# Shaping a minibinder against the phosphatase NudJ

The surface of NudJ that this binder covers is mostly helical, with hydrophobic side chains flanked by charged ones and a strand along one edge. The target is a phosphatase from Pseudomonadota, and the binder is a 63-residue protein with three helices.

Target sequence: MKEPALPRLGAIAVVLHQGKVLLVRRKNPPDAGLWGFPGGHVDAGETALAAAARELAEETGVIARPVRYLTNLDIILHDAAGALQFHFLLAVVLCDYVSGTPVAADDVTDAGWIAVADVRTLPSSADVDRIIALAYSTTPTIGPI

Starting binder: MTNDEILKAYLSEFSDKELEKLLRELFQDVIQAIAMGDYELARIRFEGFLKVLKIYIEKRKSQ

A model of the two together, with the target as the first chain:
Amino acid sequence: MKEPALPRLGAIAVVLHQGKVLLVRRKNPPDAGLWGFPGGHVDAGETALAAAARELAEETGVIARPVRYLTNLDIILHDAAGALQFHFLLAVVLCDYVSGTPVAADDVTDAGWIAVADVRTLPSSADVDRIIALAYSTTPTIGPI
Amino acid sequence: MTNDEILKAYLSEFSDKELEKLLRELFQDVIQAIAMGDYELARIRFEGFLKVLKIYIEKRKSQ
């Protein structure tokens, strides 16, 4: 009897700072070797907002304050045999930078502030383009006021 | 740079097909908010969708 993969909750942190976005390079499947947003599992008893900030700090050392949800992603991936391999509902959380300089730790091999103009030159996870567009198009202007 | 200026610069490198795909995805986010009954979120997302749509239209006019 085949045991189906159970859906799991995850959260990723989107940090915009001075025309840059904080990205990490993944070590493990899915998306090993690709750039994406820091994040991981939501722990029992934890909000997805808190999970995004916690995973950000664990993976990069950067402290940021979670502000709001940008969207959710359904990550549903099958292996070559057609069996369900990964099933996540990911909360995408906008976070305001507070402190810290990104240094890769835990499940990531690289971390840094990536100028938004350079993001498309990186091998990236699916949805990164949509999330950046959503973040910049739905976040109030920080301008001179 | 403002967020709008950053967004415009970012999208300037996208092909027409890439922008069209992005617009469809952003509009689906609007519909999802409506289906959830979160109309303030839907309004915010629709305003964002319109910003990207204006960039797409302006890009096509300059070609």

All structures and binding effects here are computed rather than measured, so they may be mistaken. Each round makes one or more substitutions in the best design so far.

## Around target Asp129 and Arg130

Round 1 makes Leu22Ile, which is predicted to improve binding and is carried forward. In binder helix 2, Leu22 rests against target Arg130 and Ala133, whereas isoleucine only grazes target Asp129 and Ala133. These lighter contacts do not explain the gain.

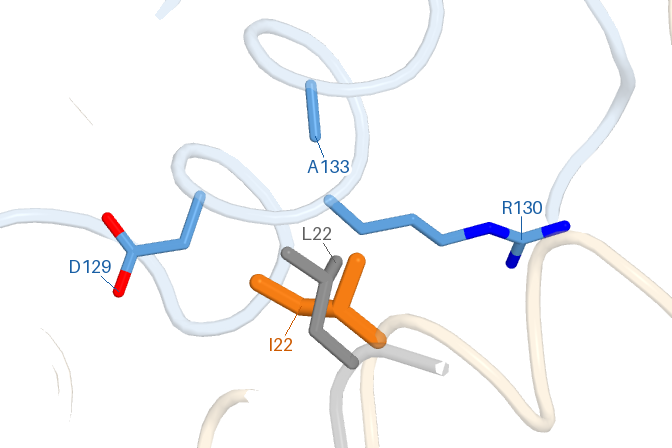
Leu22Ile beside target Asp129, Arg130 and Ala133, with the old side chain gray, the new one orange and target residues blue. Here and below, any dashes link polar atoms that lie close in one sampled model; the text follows the consensus of the predictions, so the two can differ.

Round 2 combines Phe14Val, Leu26Phe and Asp29Gly, and predicted binding is worse than for the best design so far, so all are dropped. Phe26 adds contact with target Ala133, but Val14 no longer reaches target Asp129. Gly29 gives up a hydrogen bond to target Thr71 and a salt bridge to Arg130, and binder Glu18 loses its bridge to target Arg120. The missing polar contacts may be responsible, as may a flexible glycine in a helix.

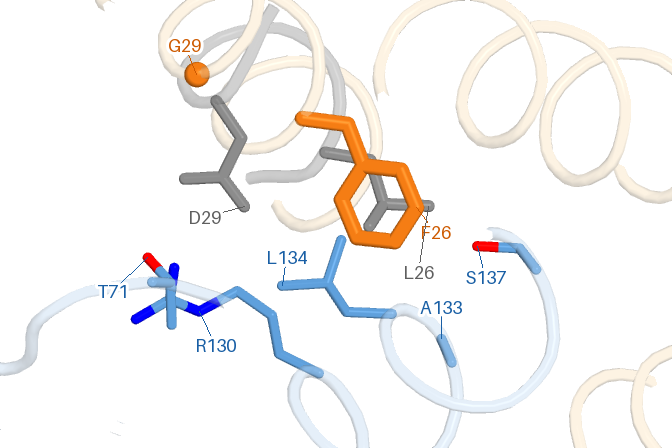
Leu26Phe and Asp29Gly with target Thr71, Arg130, Ala133 and Leu134.

Round 3 pairs Tyr10Phe with Arg45Asn, which likely favors complex formation, and both stay. Without its hydroxyl, the ring at binder position 10 packs against target Asp129 instead of hydrogen bonding to it, while keeping Val116, Arg120 and Ile132. Asn45 lacks the arginine's hydrogen bond to the target Leu70 backbone in this model. A less polar ring may suit this partly hydrophobic site, though either substitution could account for the gain.

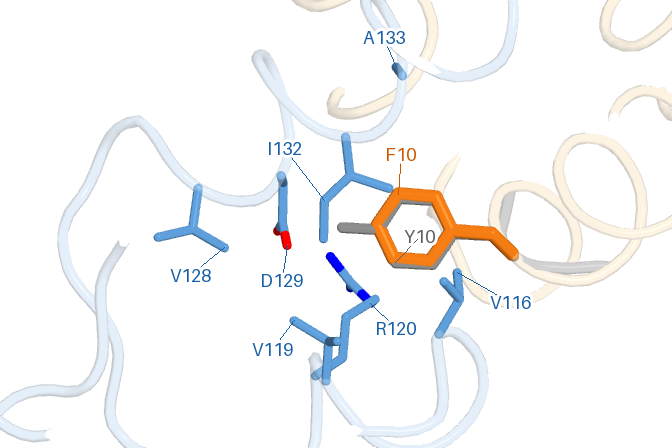
Tyr10Phe among target Val116, Arg120, Asp129 and Ile132.

Round 4 tries Lys21Gln, which has essentially no computed effect on binding, so lysine remains. Neither side chain makes lasting contact with the target from this spot on helix 2.

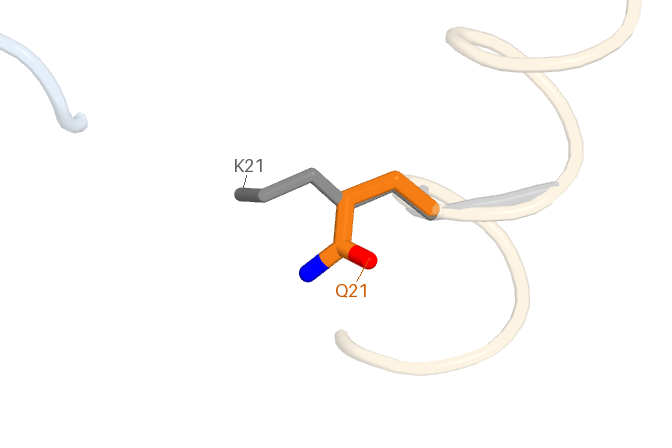
Lys21Gln, with no target residue near enough to draw.

## Binder helix 1 against target Val116 and Tyr136

In round 5, Phe10Met leaves predicted binding far worse than that of the best design so far, and is discarded. Methionine still meets target Val116 and Ile132 and picks up Ala133, but loses Arg120 and Asp129. Hydrophobicity alone seems insufficient: a broad, flat ring probably covers this site better than a thin, flexible chain.

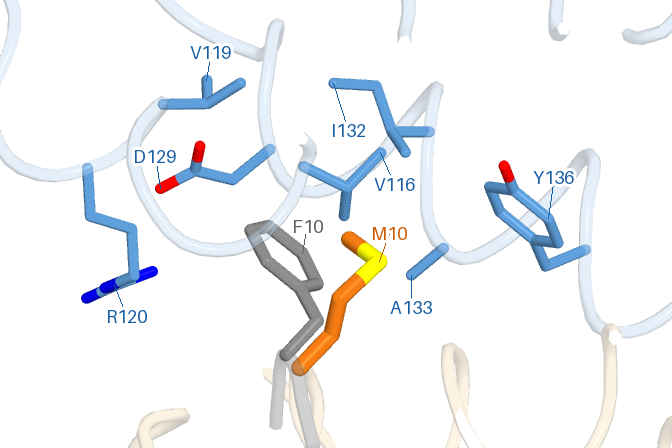
Phe10Met with target Val116, Arg120, Asp129, Ile132 and Ala133.

Round 6 introduces Asn3Asp, Ile6Tyr and Gly48Ala, which together likely disfavor complex formation strongly and are not kept. Asp3 stays on target Tyr136 but loses the hydrogen bond to the Thr139 backbone, plausibly because a carboxylate cannot donate one. Tyr6 trades target Val116 for Gln18, and Ala48 remains marginal. Binder Phe10 also slips off target Arg120, so there are several possible causes.

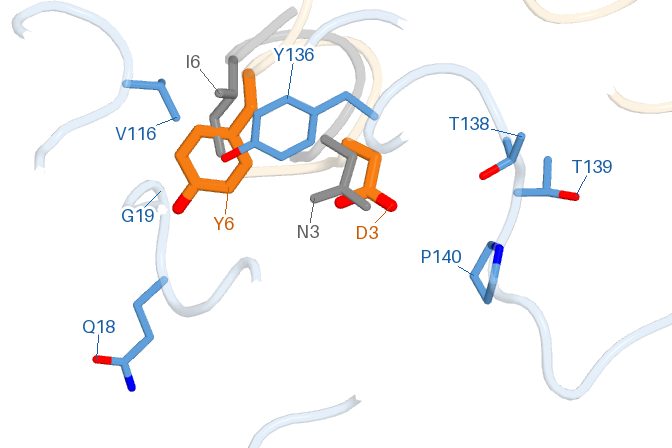
Ile6Tyr and Asn3Asp near target Gln18, Val116, Tyr136 and Thr139.

Round 7 makes Phe10Gln, Leu11Tyr and Leu41Lys, which are predicted to weaken binding greatly and are dropped. The binder can no longer be placed reliably, leaving no new contacts to interpret. The leucines only brush the target beforehand, Leu11 at Ala133 and Leu41 at Arg68 and Tyr69. Losing the well-packed ring is therefore a natural suspect, though not an isolated one.

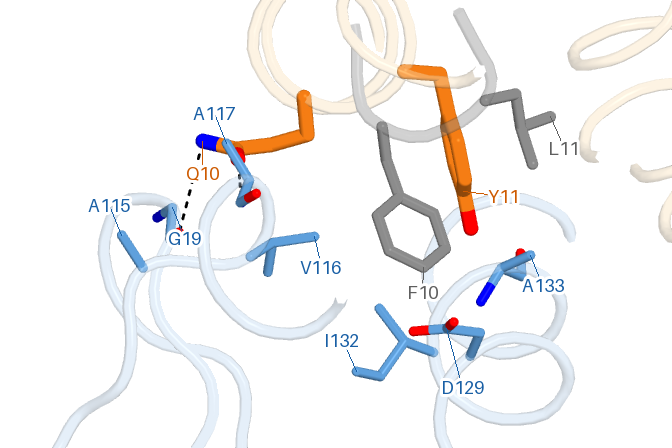
Phe10Gln and Leu11Tyr with target Val116, Asp129, Ile132 and Ala133.

## Along the target helix from Arg130 to Thr138

In round 8, Glu25Thr makes modelled binding far worse than that of the best design so far, so glutamate stays. Glu25 lies against target Arg130 and forms a salt bridge with it. Threonine instead hydrogen bonds to Arg130 and touches target Leu134. Meanwhile, binder Lys21 comes up against that arginine, and binder Asn3 and Ile6 lose target Thr139 and Gly19, respectively. The short, branched side chain may shift the binder's seating and bring like charges together.

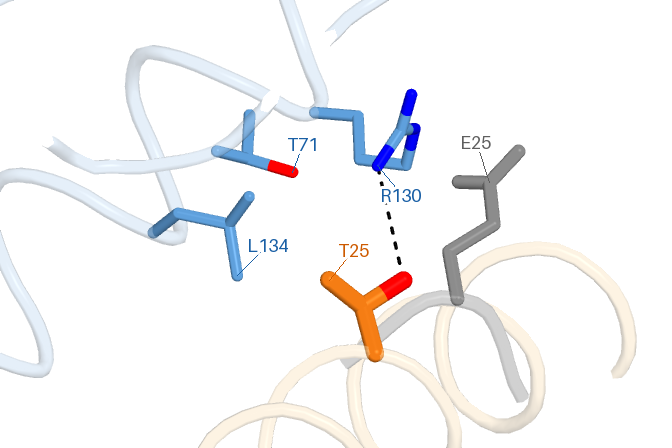
Glu25Thr beside target Thr71, Arg130 and Leu134.

Round 9 pairs Phe10Leu with Asn45Leu, which likely disfavors complex formation by a wide margin, and neither is kept. Binder position 45 skims target Leu134 and Thr138 either way. Leu10 behaves like methionine, touching target Val116, Ile132 and Ala133 while missing Arg120 and Asp129, which again suggests that the ring matters.

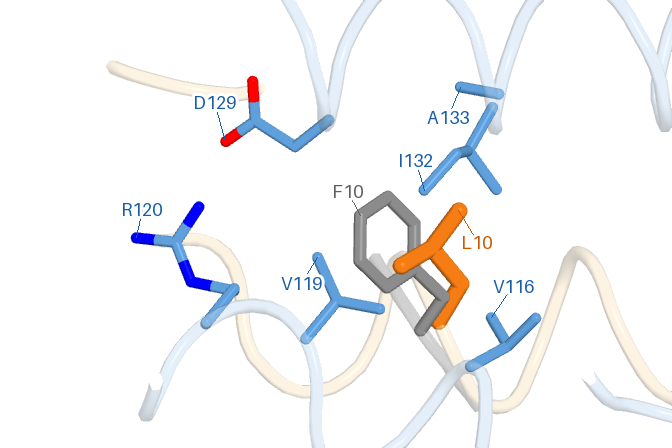
Phe10Leu among target Val116, Arg120, Asp129, Ile132 and Ala133.

Round 10 brings in Ile6Gln, Leu26Tyr and Lys51Gln, which are expected to weaken binding sharply and are discarded. No dependable model of the complex emerges. Beforehand, Ile6 covers target Gly19, Val116 and Tyr136, Leu26 sits on target Leu134, and Lys51 just reaches target Ser137. A bulky tyrosine could crowd Leu134, but that is a guess.

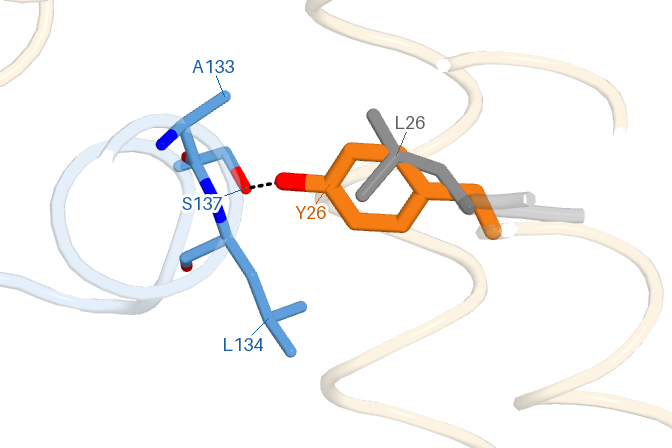
Leu26Tyr with target Ala133, Leu134 and Ser137.

In round 11, Lys51Arg gives predicted binding on par with the best design so far, and lysine is retained. Arginine turns a glancing contact from helix 3 into a hydrogen bond with the backbone of target Ser137. That bond apparently adds little here, perhaps because water competes for it.

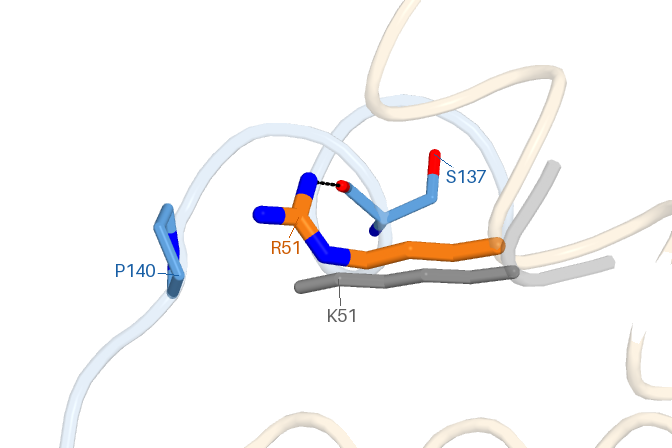
Lys51Arg near target Ser137 and Pro140.

## The contact faces of binder helices 1 and 2

Round 12 combines Ile6Met with Phe10Tyr, which likely disfavors complex formation heavily, so both are dropped. Met6 keeps target Gly19 and Tyr136 but leaves Val116. Tyr10 regains its hydrogen bond to target Asp129 yet, unlike the starting tyrosine, does not pack against Arg120. The result fits a preference for phenylalanine, although the two effects cannot be separated.

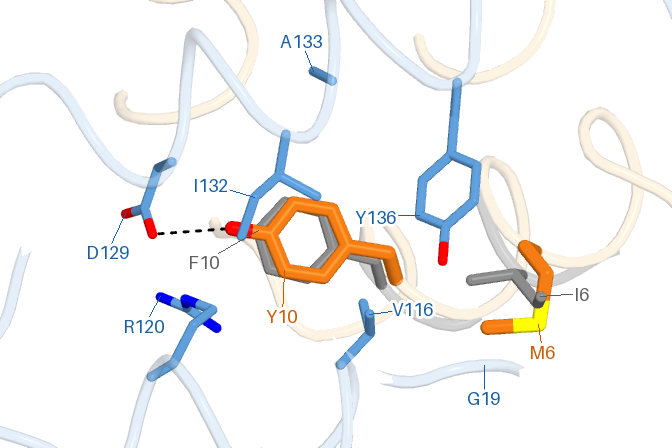
Phe10Tyr and Ile6Met with target Gly19, Val116, Arg120, Asp129 and Tyr136.

Round 13 tries Ile6Asn, which has no appreciable predicted effect on binding, and isoleucine stays. Asparagine holds on to target Tyr136 but loses Gly19 and Val116. Elsewhere, binder Phe10 gains target Val119 and binder Ile22 settles against target Asp129, which may compensate. Position 6 apparently need not reach Val116.

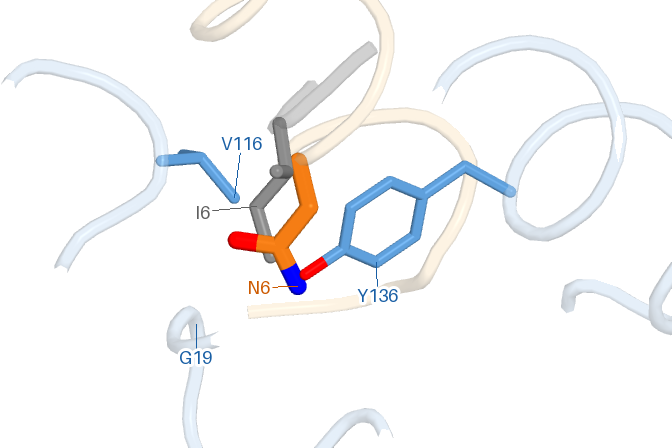
Ile6Asn beside target Gly19, Val116 and Tyr136.

In round 14, Glu25Gln and Val52Ser leave computed binding level with the best design so far and are not adopted. Gln25 loses the salt bridge but still lies along target Arg130, while position 52 only grazes target Ser137 before and after. Set beside the threonine result, this suggests that length and shape matter more than charge at binder position 25.

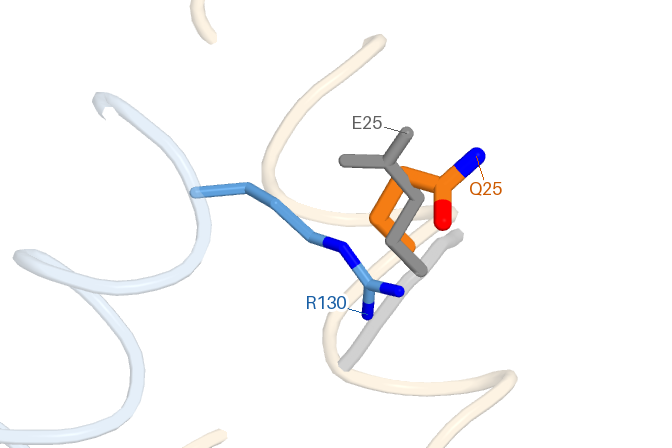
Glu25Gln next to target Arg130.

## Target Leu134, Ser137 and the interface rim

Round 15 makes Leu26Met, Ile44Val and Lys51Arg, which together likely favor complex formation and are carried forward. Met26 keeps the contact with target Leu134, and Val44 the one with target Thr138. Arg51 now packs against target Ser137 as well as bonding to its backbone. Nearby, binder Asp29 settles onto target Thr71 and binder Gln32 hydrogen bonds to the target Asn72 backbone. The binder's Glu13 backbone also bonds to target Arg120. Since Lys51Arg alone changes little, the gain probably needs at least one of the other substitutions, perhaps to let the helices seat more closely.

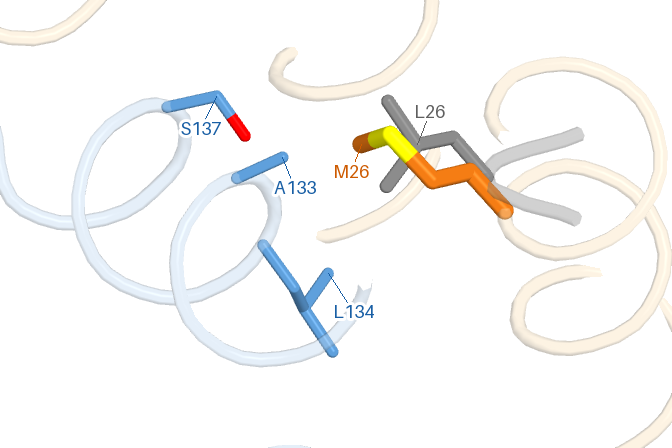
Leu26Met with target Ala133, Leu134 and Ser137.

Round 16 pairs Ile6Phe with Lys54Asp, which is predicted to leave binding about the same, so neither is kept. Phe6 swaps target Val116 for Gln18 while retaining Gly19 and Tyr136, and binder position 54 stays clear of the target. A ring is therefore apparently tolerated at position 6.

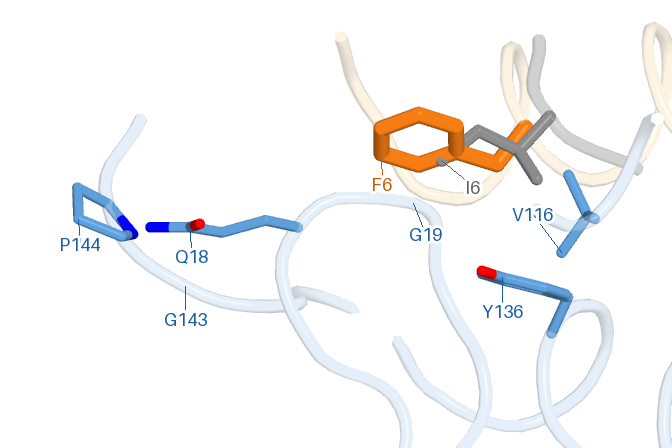
Ile6Phe near target Gln18, Gly19, Val116 and Tyr136.

In round 17, Tyr39Lys gives expected binding comparable to the best design so far, and tyrosine remains. Neither residue at this helix 3 position steadily engages the target.

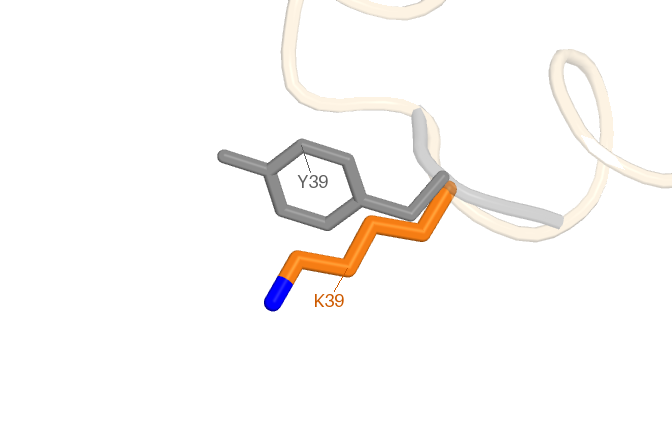
Tyr39Lys, with no target residue close enough to show.

## The whole interface

The best design overall comes from round 15 and is predicted to bind far better than the start, with a confidently modelled interface. It carries Tyr10Phe, Leu22Ile, Leu26Met, Ile44Val, Arg45Asn and Lys51Arg.

Final binder: MTNDEILKAFLSEFSDKELEKILREMFQDVIQAIAMGDYELARVNFEGFLRVLKIYIEKRKSQ

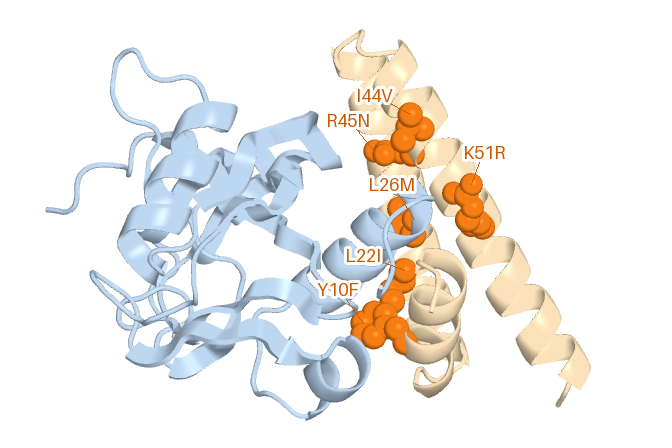
The final complex, with the target pale blue, the binder pale orange and side chains that differ from the start as orange spheres.

The predictions most clearly favor phenylalanine at binder position 10, spanning target Val116, Arg120, Asp129 and Ile132. Binder Leu7 and Phe14 extend that packing, while Asn3 offers an amide to the target Thr139 backbone. The favored designs meet target Arg120 with binder Glu18, and target Arg130 with binder Asp29 and a long polar side chain at position 25. Isoleucine is preferred to leucine at 22.

Binder Met26, Val44 and Arg51 are favored as a set against target Leu134, Thr138 and Ser137. In the final model, the amides of binder Gln32 and Asn45 also bond to the target strand's backbone at Asn72 and Leu70. Binder position 6 accepts asparagine or phenylalanine against target Tyr136, and positions 21, 39 and 54 appear indifferent to the substitutions tried.

The predictions argue most directly against methionine at binder position 10 and threonine at 25. Every other replacement of Phe10, aromatic rings at 26 and glycine at 29 also look unfavorable, although that evidence comes from combined substitutions.